The starting design is a nanobody modelled against a largely helical target, a eumetazoan homolog of electron transfer flavoprotein regulatory factor 1. All structures and effects on binding described here are computed estimates, plausible but never measured. Residues are numbered sequentially along each chain, without an antibody numbering scheme.

Target sequence: MSQLRSKVISLYKHLQYLGREYPGLNGPQKFRKQIHDAFMNHKDEQDPKKIVALLAQGRYLAKEVEALYSLKKYRSVKQRYSYND

Starting nanobody: QVQLQESGGGLVQAGGSLRLSCAASGTTFIINRMGWYRQAPGKEREFVAAITIAGRTDYADSVKGRFTISRDNAKNTVYLQMNSLKPEDTAVYYCAVDRLYPLFGPNKTYWGQGTQVTVSS

Computed backbone of the complex, before any changes:
Amino acid sequence: MSQLRSKVISLYKHLQYLGREYPGLNGPQKFRKQIHDAFMNHKDEQDPKKIVALLAQGRYLAKEVEALYSLKKYRSVKQRYSYND
Amino acid sequence: QVQLQESGGGLVQAGGSLRLSCAASGTTFIINRMGWYRQAPGKEREFVAAITIAGRTDYADSVKGRFTISRDNAKNTVYLQMNSLKPEDTAVYYCAVDRLYPLFGPNKTYWGQGTQVTVSS
């Protein structure tokens, strides 16, 4: 149980960090709130199988957001150093 | 609670093009798989296309190469560019936003009201 709780806290912190650059009007604030509300909704979950499944889904979410940011970084770097043809 | 606003349907001749748009708003902001389904009269609703937040796309075989889905994450808006339209594409097109992460609650699909696309010969 304490190992799973440590992993839950670590995932929460990671998702909150990723939310800092989420796009859109008030994107970081909306991302942070939705993550906070989701974790609070599951705070009393005691079934290890359900906790592991929720962790897996949260990690998949993190991967999707990281992929979004990697694409944005690539396009930003290309524009910075590119000239019109 | 998610609200979906669709636009862009209409009447078009075969071989023509239409672009559908759907803007999502409400309390579910993050990580919706956005997409389109369609339903012709007397038929079951069928999958057309979907796109994830990272830009991964999926298409029904019947529309591959003719339809292109895209997404603006800043606006939570999904688009469907429909080219080379055929009479069999005639249907009501529904915007769909999926909450596929039980982290955010039970899996649920949110549906728009639908927009009519009619392709005449």

All three binding loops meet the target. In CDR1, I30 lies against target Y22, F31 and Q34, with a backbone hydrogen bond to Q34, and I31 rests on target L61. In CDR2, T52, I53 and R56 gather around target E64, R56 forming a salt bridge. In CDR3, Y101 leans on target Y60 and P102 on Q57, while L103 and F104 cover target Q34, I35, A38, F39 and L61. The backbone of this loop also hydrogen-bonds to target H42 and Q57. Each mutant is built on, and compared with, the baseline: the best design up to that point.

## Mutant 1

With I31L, predicted binding is stronger. The leucine keeps target L61, adds nonpolar contact with Y22 and V65, and hydrogen-bonds to Y22 through its backbone. Moving the side-chain branch away from the backbone probably lets the same volume fit this patch better. Nearby, binder T28 gains a hydrogen bond to target K30, while binder I53 leaves E64. This mutant becomes the baseline.

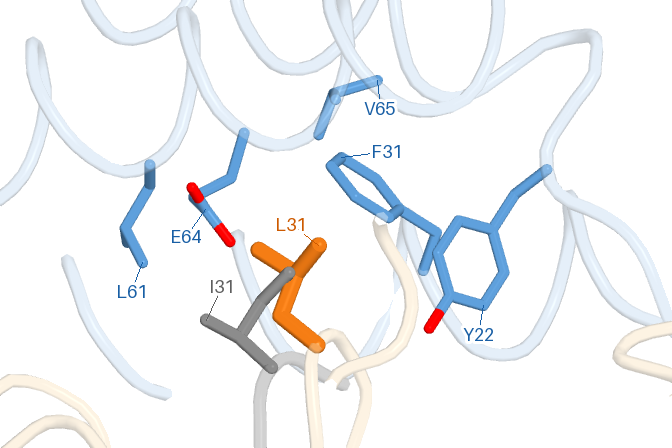
I31L beside target Y22, F31, L61, E64 and V65, with the old side chain gray, the new one orange and target residues blue. Throughout, dashed lines are the polar contacts of just the one model drawn; the discussion ignores those that don't recur across predictions.

## Mutant 2

I53M is predicted to be neutral. Methionine touches target Y22 and L68 just as isoleucine does, suggesting that either nonpolar side chain serves this part of CDR2. The baseline is unchanged.

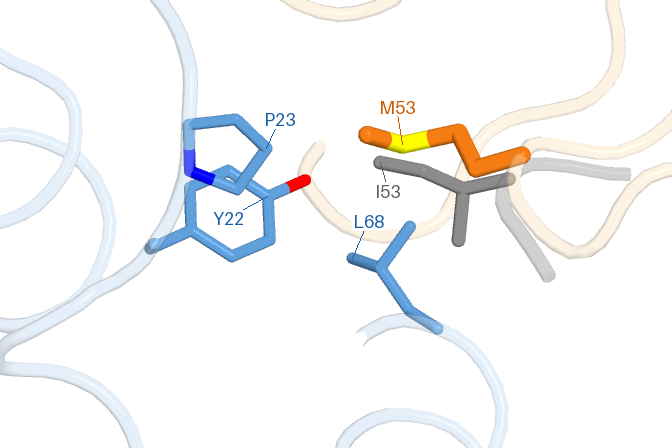
I53M with target Y22, P23 and L68.

## Mutant 3

I53M+Y101N+P102G is predicted to stabilize the complex. Binder Y101 lies along target Q57, Y60 and L61, whereas asparagine concentrates on Q57 and hydrogen-bonds to its backbone. Glycine replaces a proline that only grazes Q57 and bonds to that residue through its own backbone. Binder L103 loses contact with A38 and Q57, but binder A54 reaches A67 and R99 bonds to Q34.

Since I53M alone makes no predicted difference, the CDR3 pair is the likelier cause, perhaps because a more flexible loop can align its polar groups with Q57. All three edits are carried forward.

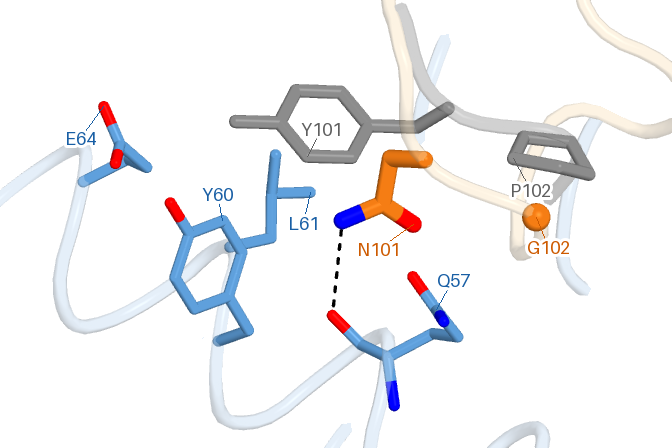
Y101N and P102G with target Q57, Y60, L61 and E64.

## Mutant 4

T28S+M34R+D98E is predicted to bind more weakly. Serine preserves the backbone hydrogen bond to target Q34 but loses threonine's bond to K30, and binder R99 releases Q34. Binder positions 34 and 98 make no lasting target contact before or after, so any effect of theirs is presumably indirect. The baseline stands.

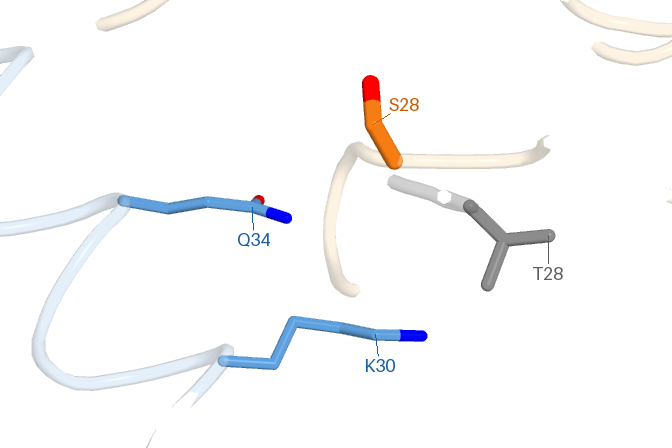
T28S with target K30 and Q34.

## Mutant 5

L31F+G55A+N101K is predicted to be strongly deleterious. The mutant cannot be placed reliably, so only the old contacts offer clues. Binder L31 fits among target Y22, L61, E64, V65 and L68, where a rigid ring may be awkward, and lysine may not reproduce the bond from N101 to Q57. Binder G55 only brushes target L71. None of these edits is kept.

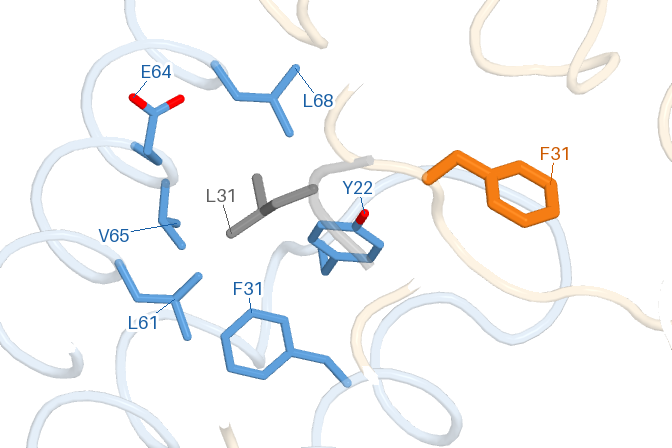
L31F, laid onto the baseline pose, with target Y22, F31, L61, E64, V65 and L68.

## Mutant 6

T27Q+T28S+D98E is predicted to bind more tightly. The contacts do not explain this: Q27 gives up a faint touch on target Q34, E98 has no steady partner, and the bonds from binder 28 to K30 and from R99 to Q34 disappear. Mutant 4 shares T28S, D98E and both lost bonds, so the contrast points to a cost of M34R, a benefit of T27Q, or both. This mutant is the new baseline.

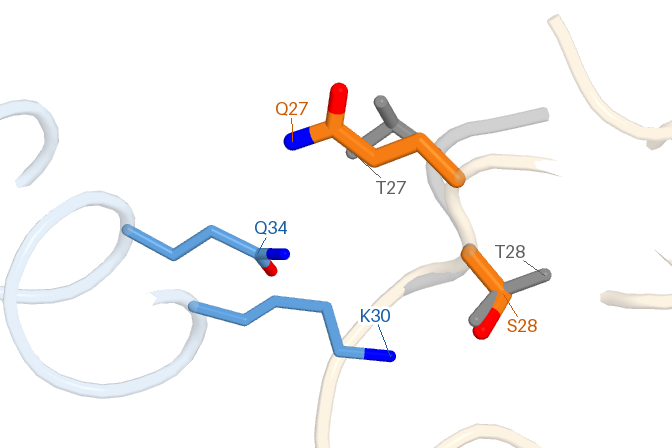
T28S and T27Q with target K30 and Q34.

## Mutant 7

For F29H+I30Q+L103Y, predicted binding is far weaker, and no dependable pose emerges. Binder F29 is marginal to the interface, but I30 nestles among target Y22, K30, F31, Q34 and I35, a largely nonpolar setting that probably suits glutamine poorly. Tyrosine may also be too bulky where L103 meets target A38 and F39. The edits are dropped.

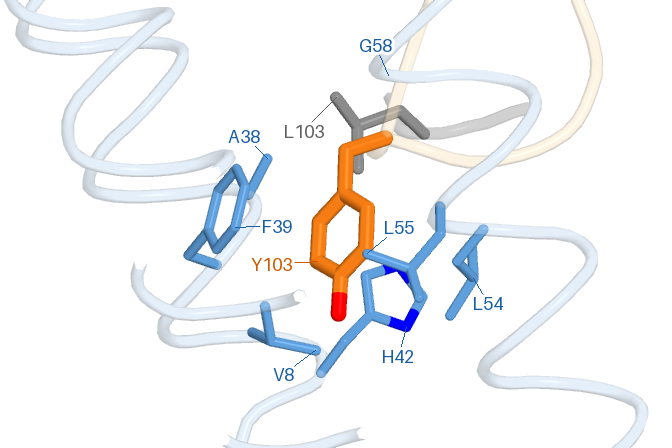
L103Y with target V8, A38, F39, H42, L54, L55 and G58.

## Mutant 8

S28Q+R56I+F104Q is predicted to destabilize the complex severely, leaving its arrangement uncertain. Isoleucine cannot replace the salt bridge from binder R56 to target E64, or its hydrogen bond to Y60. Glutamine at 104 removes the ring covering target Q34, I35, A38 and L61. Either loss could matter more than the edit at 28, which binds through its backbone. The baseline remains.

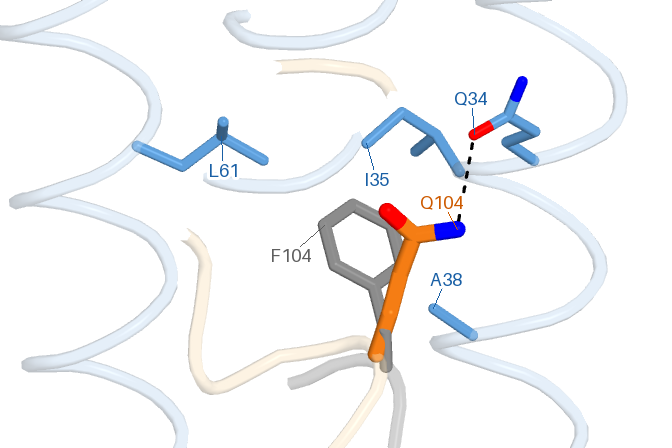
F104Q with target Q34, I35, A38 and L61.

## Mutant 9

R99S+N101Y+G102P is predicted to be very harmful. The restored tyrosine and proline touch target Y60, L61 and Q57, but both hydrogen bonds to Q57 vanish, and binder L103 loses F39. Position 99 has no steady contact in either form. This supports the inference from mutant 3, although R99S could contribute. The reversions are not retained.

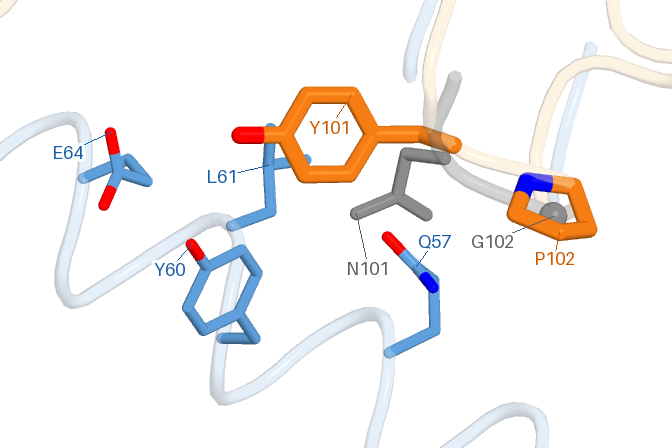
N101Y and G102P with target Q57, Y60, L61 and E64.

## Mutant 10

I30F+R56E+F104L is predicted to bind much more weakly, with no trustworthy placement. Glutamate at binder 56 would face target E64, turning attraction into repulsion. Phenylalanine may crowd the site around target Y22 and F31, while leucine may underfill the space of binder F104. These possibilities cannot be separated, and the baseline holds.

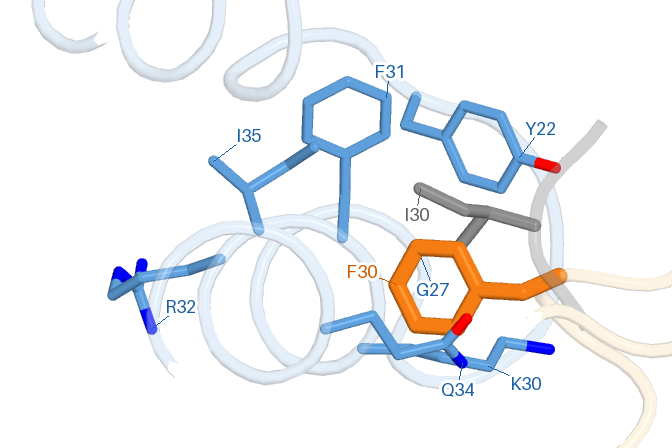
I30F, laid onto the baseline pose, with target Y22, G27, K30, F31, R32, Q34 and I35.

## Mutant 11

With S28T+L31F+N101Y, predicted binding is much weaker. The nanobody moves, and its new ring at 31 meets target F31, I35 and L61, abandoning Y22, E64 and V65. Tyrosine at 101 trades the Q57 hydrogen bond for contact with Y60, and CDR2 loses target A67 and L68. Threonine at 28 keeps the Q34 bond, so the aromatic edits are the likelier causes. Nothing is carried forward.

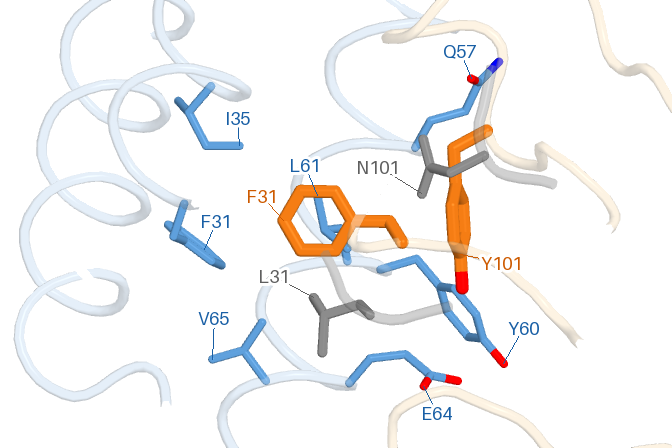
L31F and N101Y with target F31, I35, Q57, Y60, L61, E64 and V65.

## Mutant 12

T52K alone is predicted to be strongly deleterious. Although target E64 is close, the lysine merely skims it and Y60, forming no salt bridge. Binder M53 gains E64 and V65, but binder I30 loses Y22, K30 and I35 while picking up L61. The long, charged side chain appears to disturb the seating of CDR1, and threonine stays.

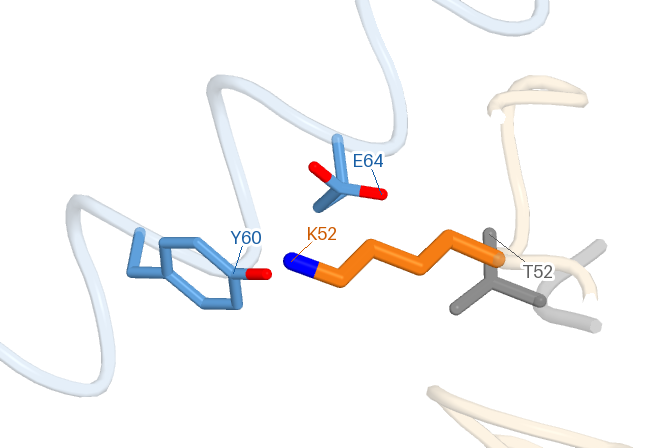
T52K with target Y60 and E64.

## Mutant 13

I30P+R99K+L103M is predicted to destabilize the complex greatly. The nanobody repositions, with P30 against target P23 and Y83, away from the isoleucine's site. The CDR1 backbone bonds to Q34 and Y22 are lost, plausibly because proline constrains the loop and lacks an amide hydrogen. Binder M103 touches F39 and L61 but loses A38 and the H42 bond, and K99 has no steady contact. The baseline is retained.

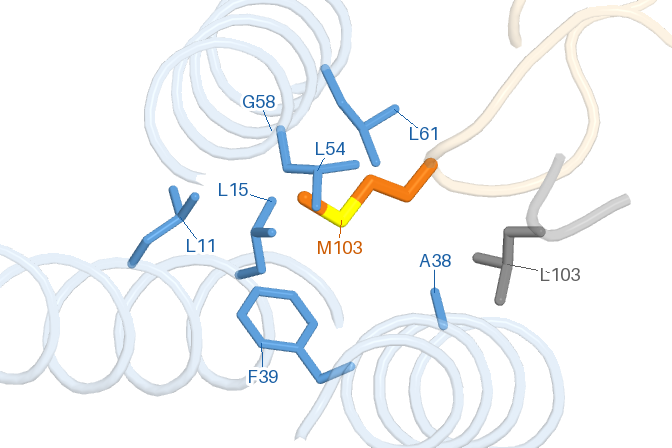
L103M, with the old binder laid onto the new pose, beside target L11, L15, A38, F39, L54, G58 and L61.

## Mutant 14

M53W+R56H+F104Y is predicted to be highly harmful, and its pose is unresolved. Histidine is shorter than arginine and mostly uncharged, making it an unlikely substitute opposite target E64. Tyrosine would bring a hydroxyl toward target I35 and L61, and tryptophan adds bulk near L68. The mutant is set aside.

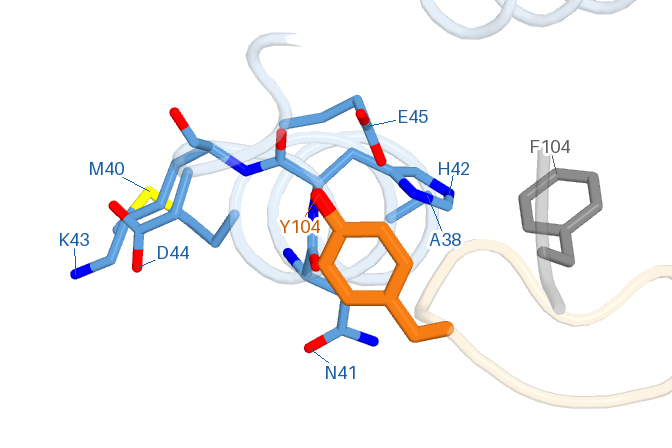
F104Y, laid onto the baseline pose, with target A38, M40, N41, H42, K43, D44 and E45.

## Mutant 15

S28F is predicted to bind more weakly. The backbone bond to target Q34 survives and the ring gains no contact, so the contacts do not account for the decline. An exposed nonpolar group may simply be unfavorable here. Serine is kept.

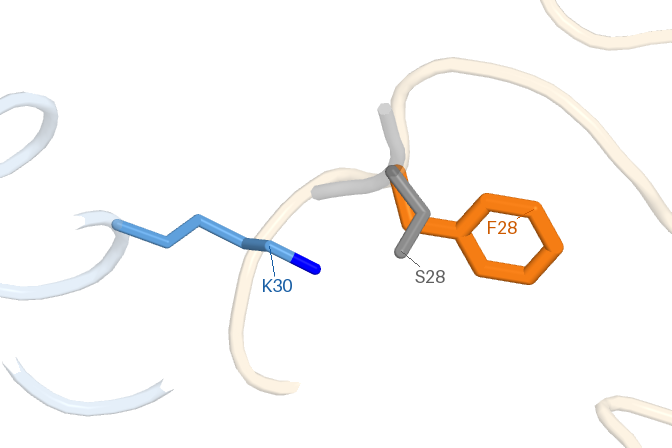
S28F with target K30.

## Mutant 16

For F29L+I30S+R99S, predicted binding falls sharply, and no convincing complex forms. Binder F29 and R99 have little direct contact to lose, although they may support their loops. Serine at 30 seems the main suspect, being too small and polar to cover target Y22, F31 and I35. The baseline is unchanged.

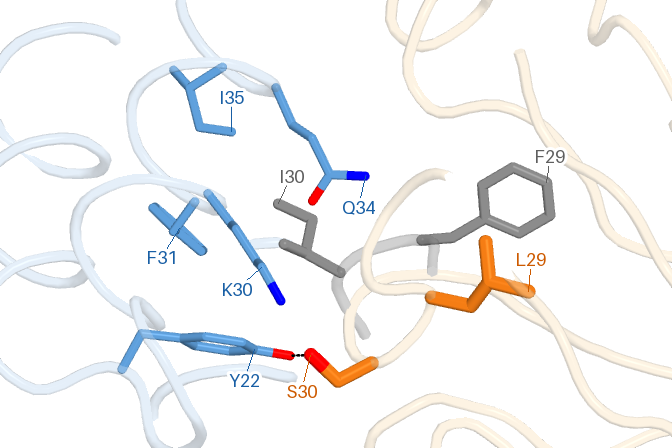
I30S and F29L with target Y22, K30, F31, Q34 and I35.

## Mutant 17

S28L+L31F+A54F is predicted to be very deleterious. The ring at binder 31 contacts target Y22, F31, L61 and V65, but the backbone bond to Y22 passes to binder I30, and L28 loses its bond to Q34. Binder F54 meets E64 instead of A67, and M53 leaves L68. The added bulk seems to put both loops out of register, and the edits are discarded.

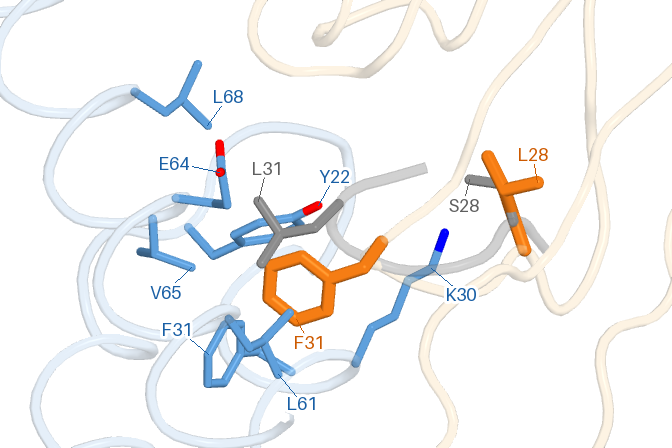
L31F and S28L with target Y22, K30, F31, L61, E64, V65 and L68.

## Mutant 18

F29I+T52N+L103F is predicted to bind far more weakly, and its position cannot be established. Binder F29 and T52 make only glancing contacts, though mutant 12 suggests that 52 is sensitive. A ring at 103 may fit poorly against target A38 and F39 and disturb the backbone bond to H42. The baseline stays.

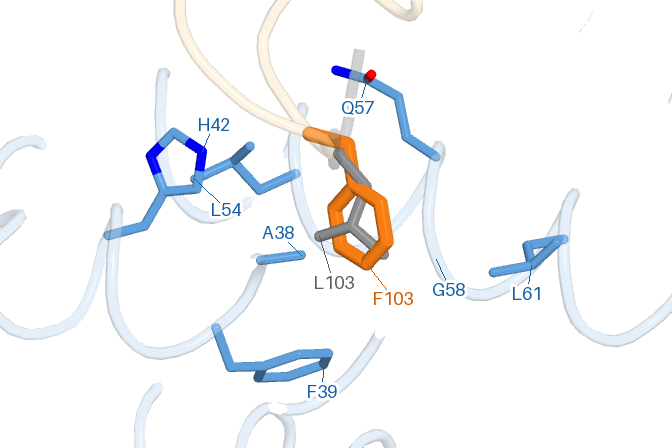
L103F with target A38, F39, H42, L54, Q57, G58 and L61.

## The final design and the target's preferences

The best design is mutant 6, carrying T27Q+T28S+I31L+I53M+D98E+Y101N+P102G. It is predicted to bind much more tightly than the starting design, with a confidently modelled interface.

Final nanobody: QVQLQESGGGLVQAGGSLRLSCAASGQSFILNRMGWYRQAPGKEREFVAAITMAGRTDYADSVKGRFTISRDNAKNTVYLQMNSLKPEDTAVYYCAVERLNGLFGPNKTYWGQGTQVTVSS

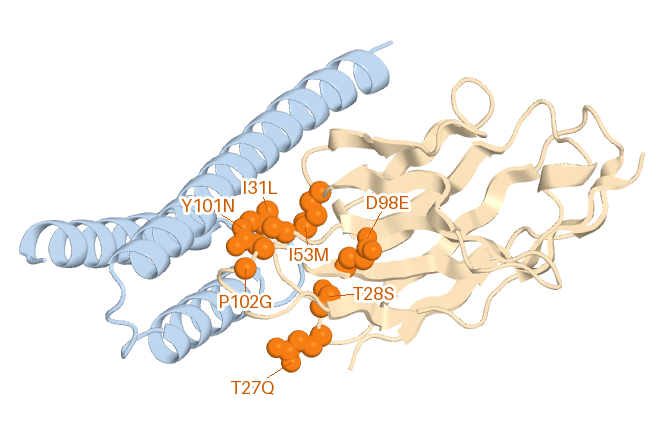
The final complex, with the target pale blue, the binder pale orange and side chains that differ from the start as orange spheres.

The predictions favor closely fitted nonpolar side chains on the binder: isoleucine at 30 against target Y22, F31 and I35; leucine at 31 against Y22, L61 and V65; leucine at 103 against A38 and F39; and phenylalanine at 104 against I35, A38 and L61. At 53, isoleucine or methionine can cover target L68. Around this core, they favor binder R56 opposite target E64 and Y60, the N101 and G102 pair hydrogen-bonding to Q57, and loop shapes that preserve backbone bonds to target Y22, Q34 and H42.

The clearest things to avoid are lysine at binder 52 and phenylalanine at 28, each predicted to be harmful alone. The predictions also disfavor rings at 31 or 103, replacement of I30, R56 or F104, and a return to tyrosine and proline at 101 and 102, although that evidence comes from combined edits and is less certain for any one position.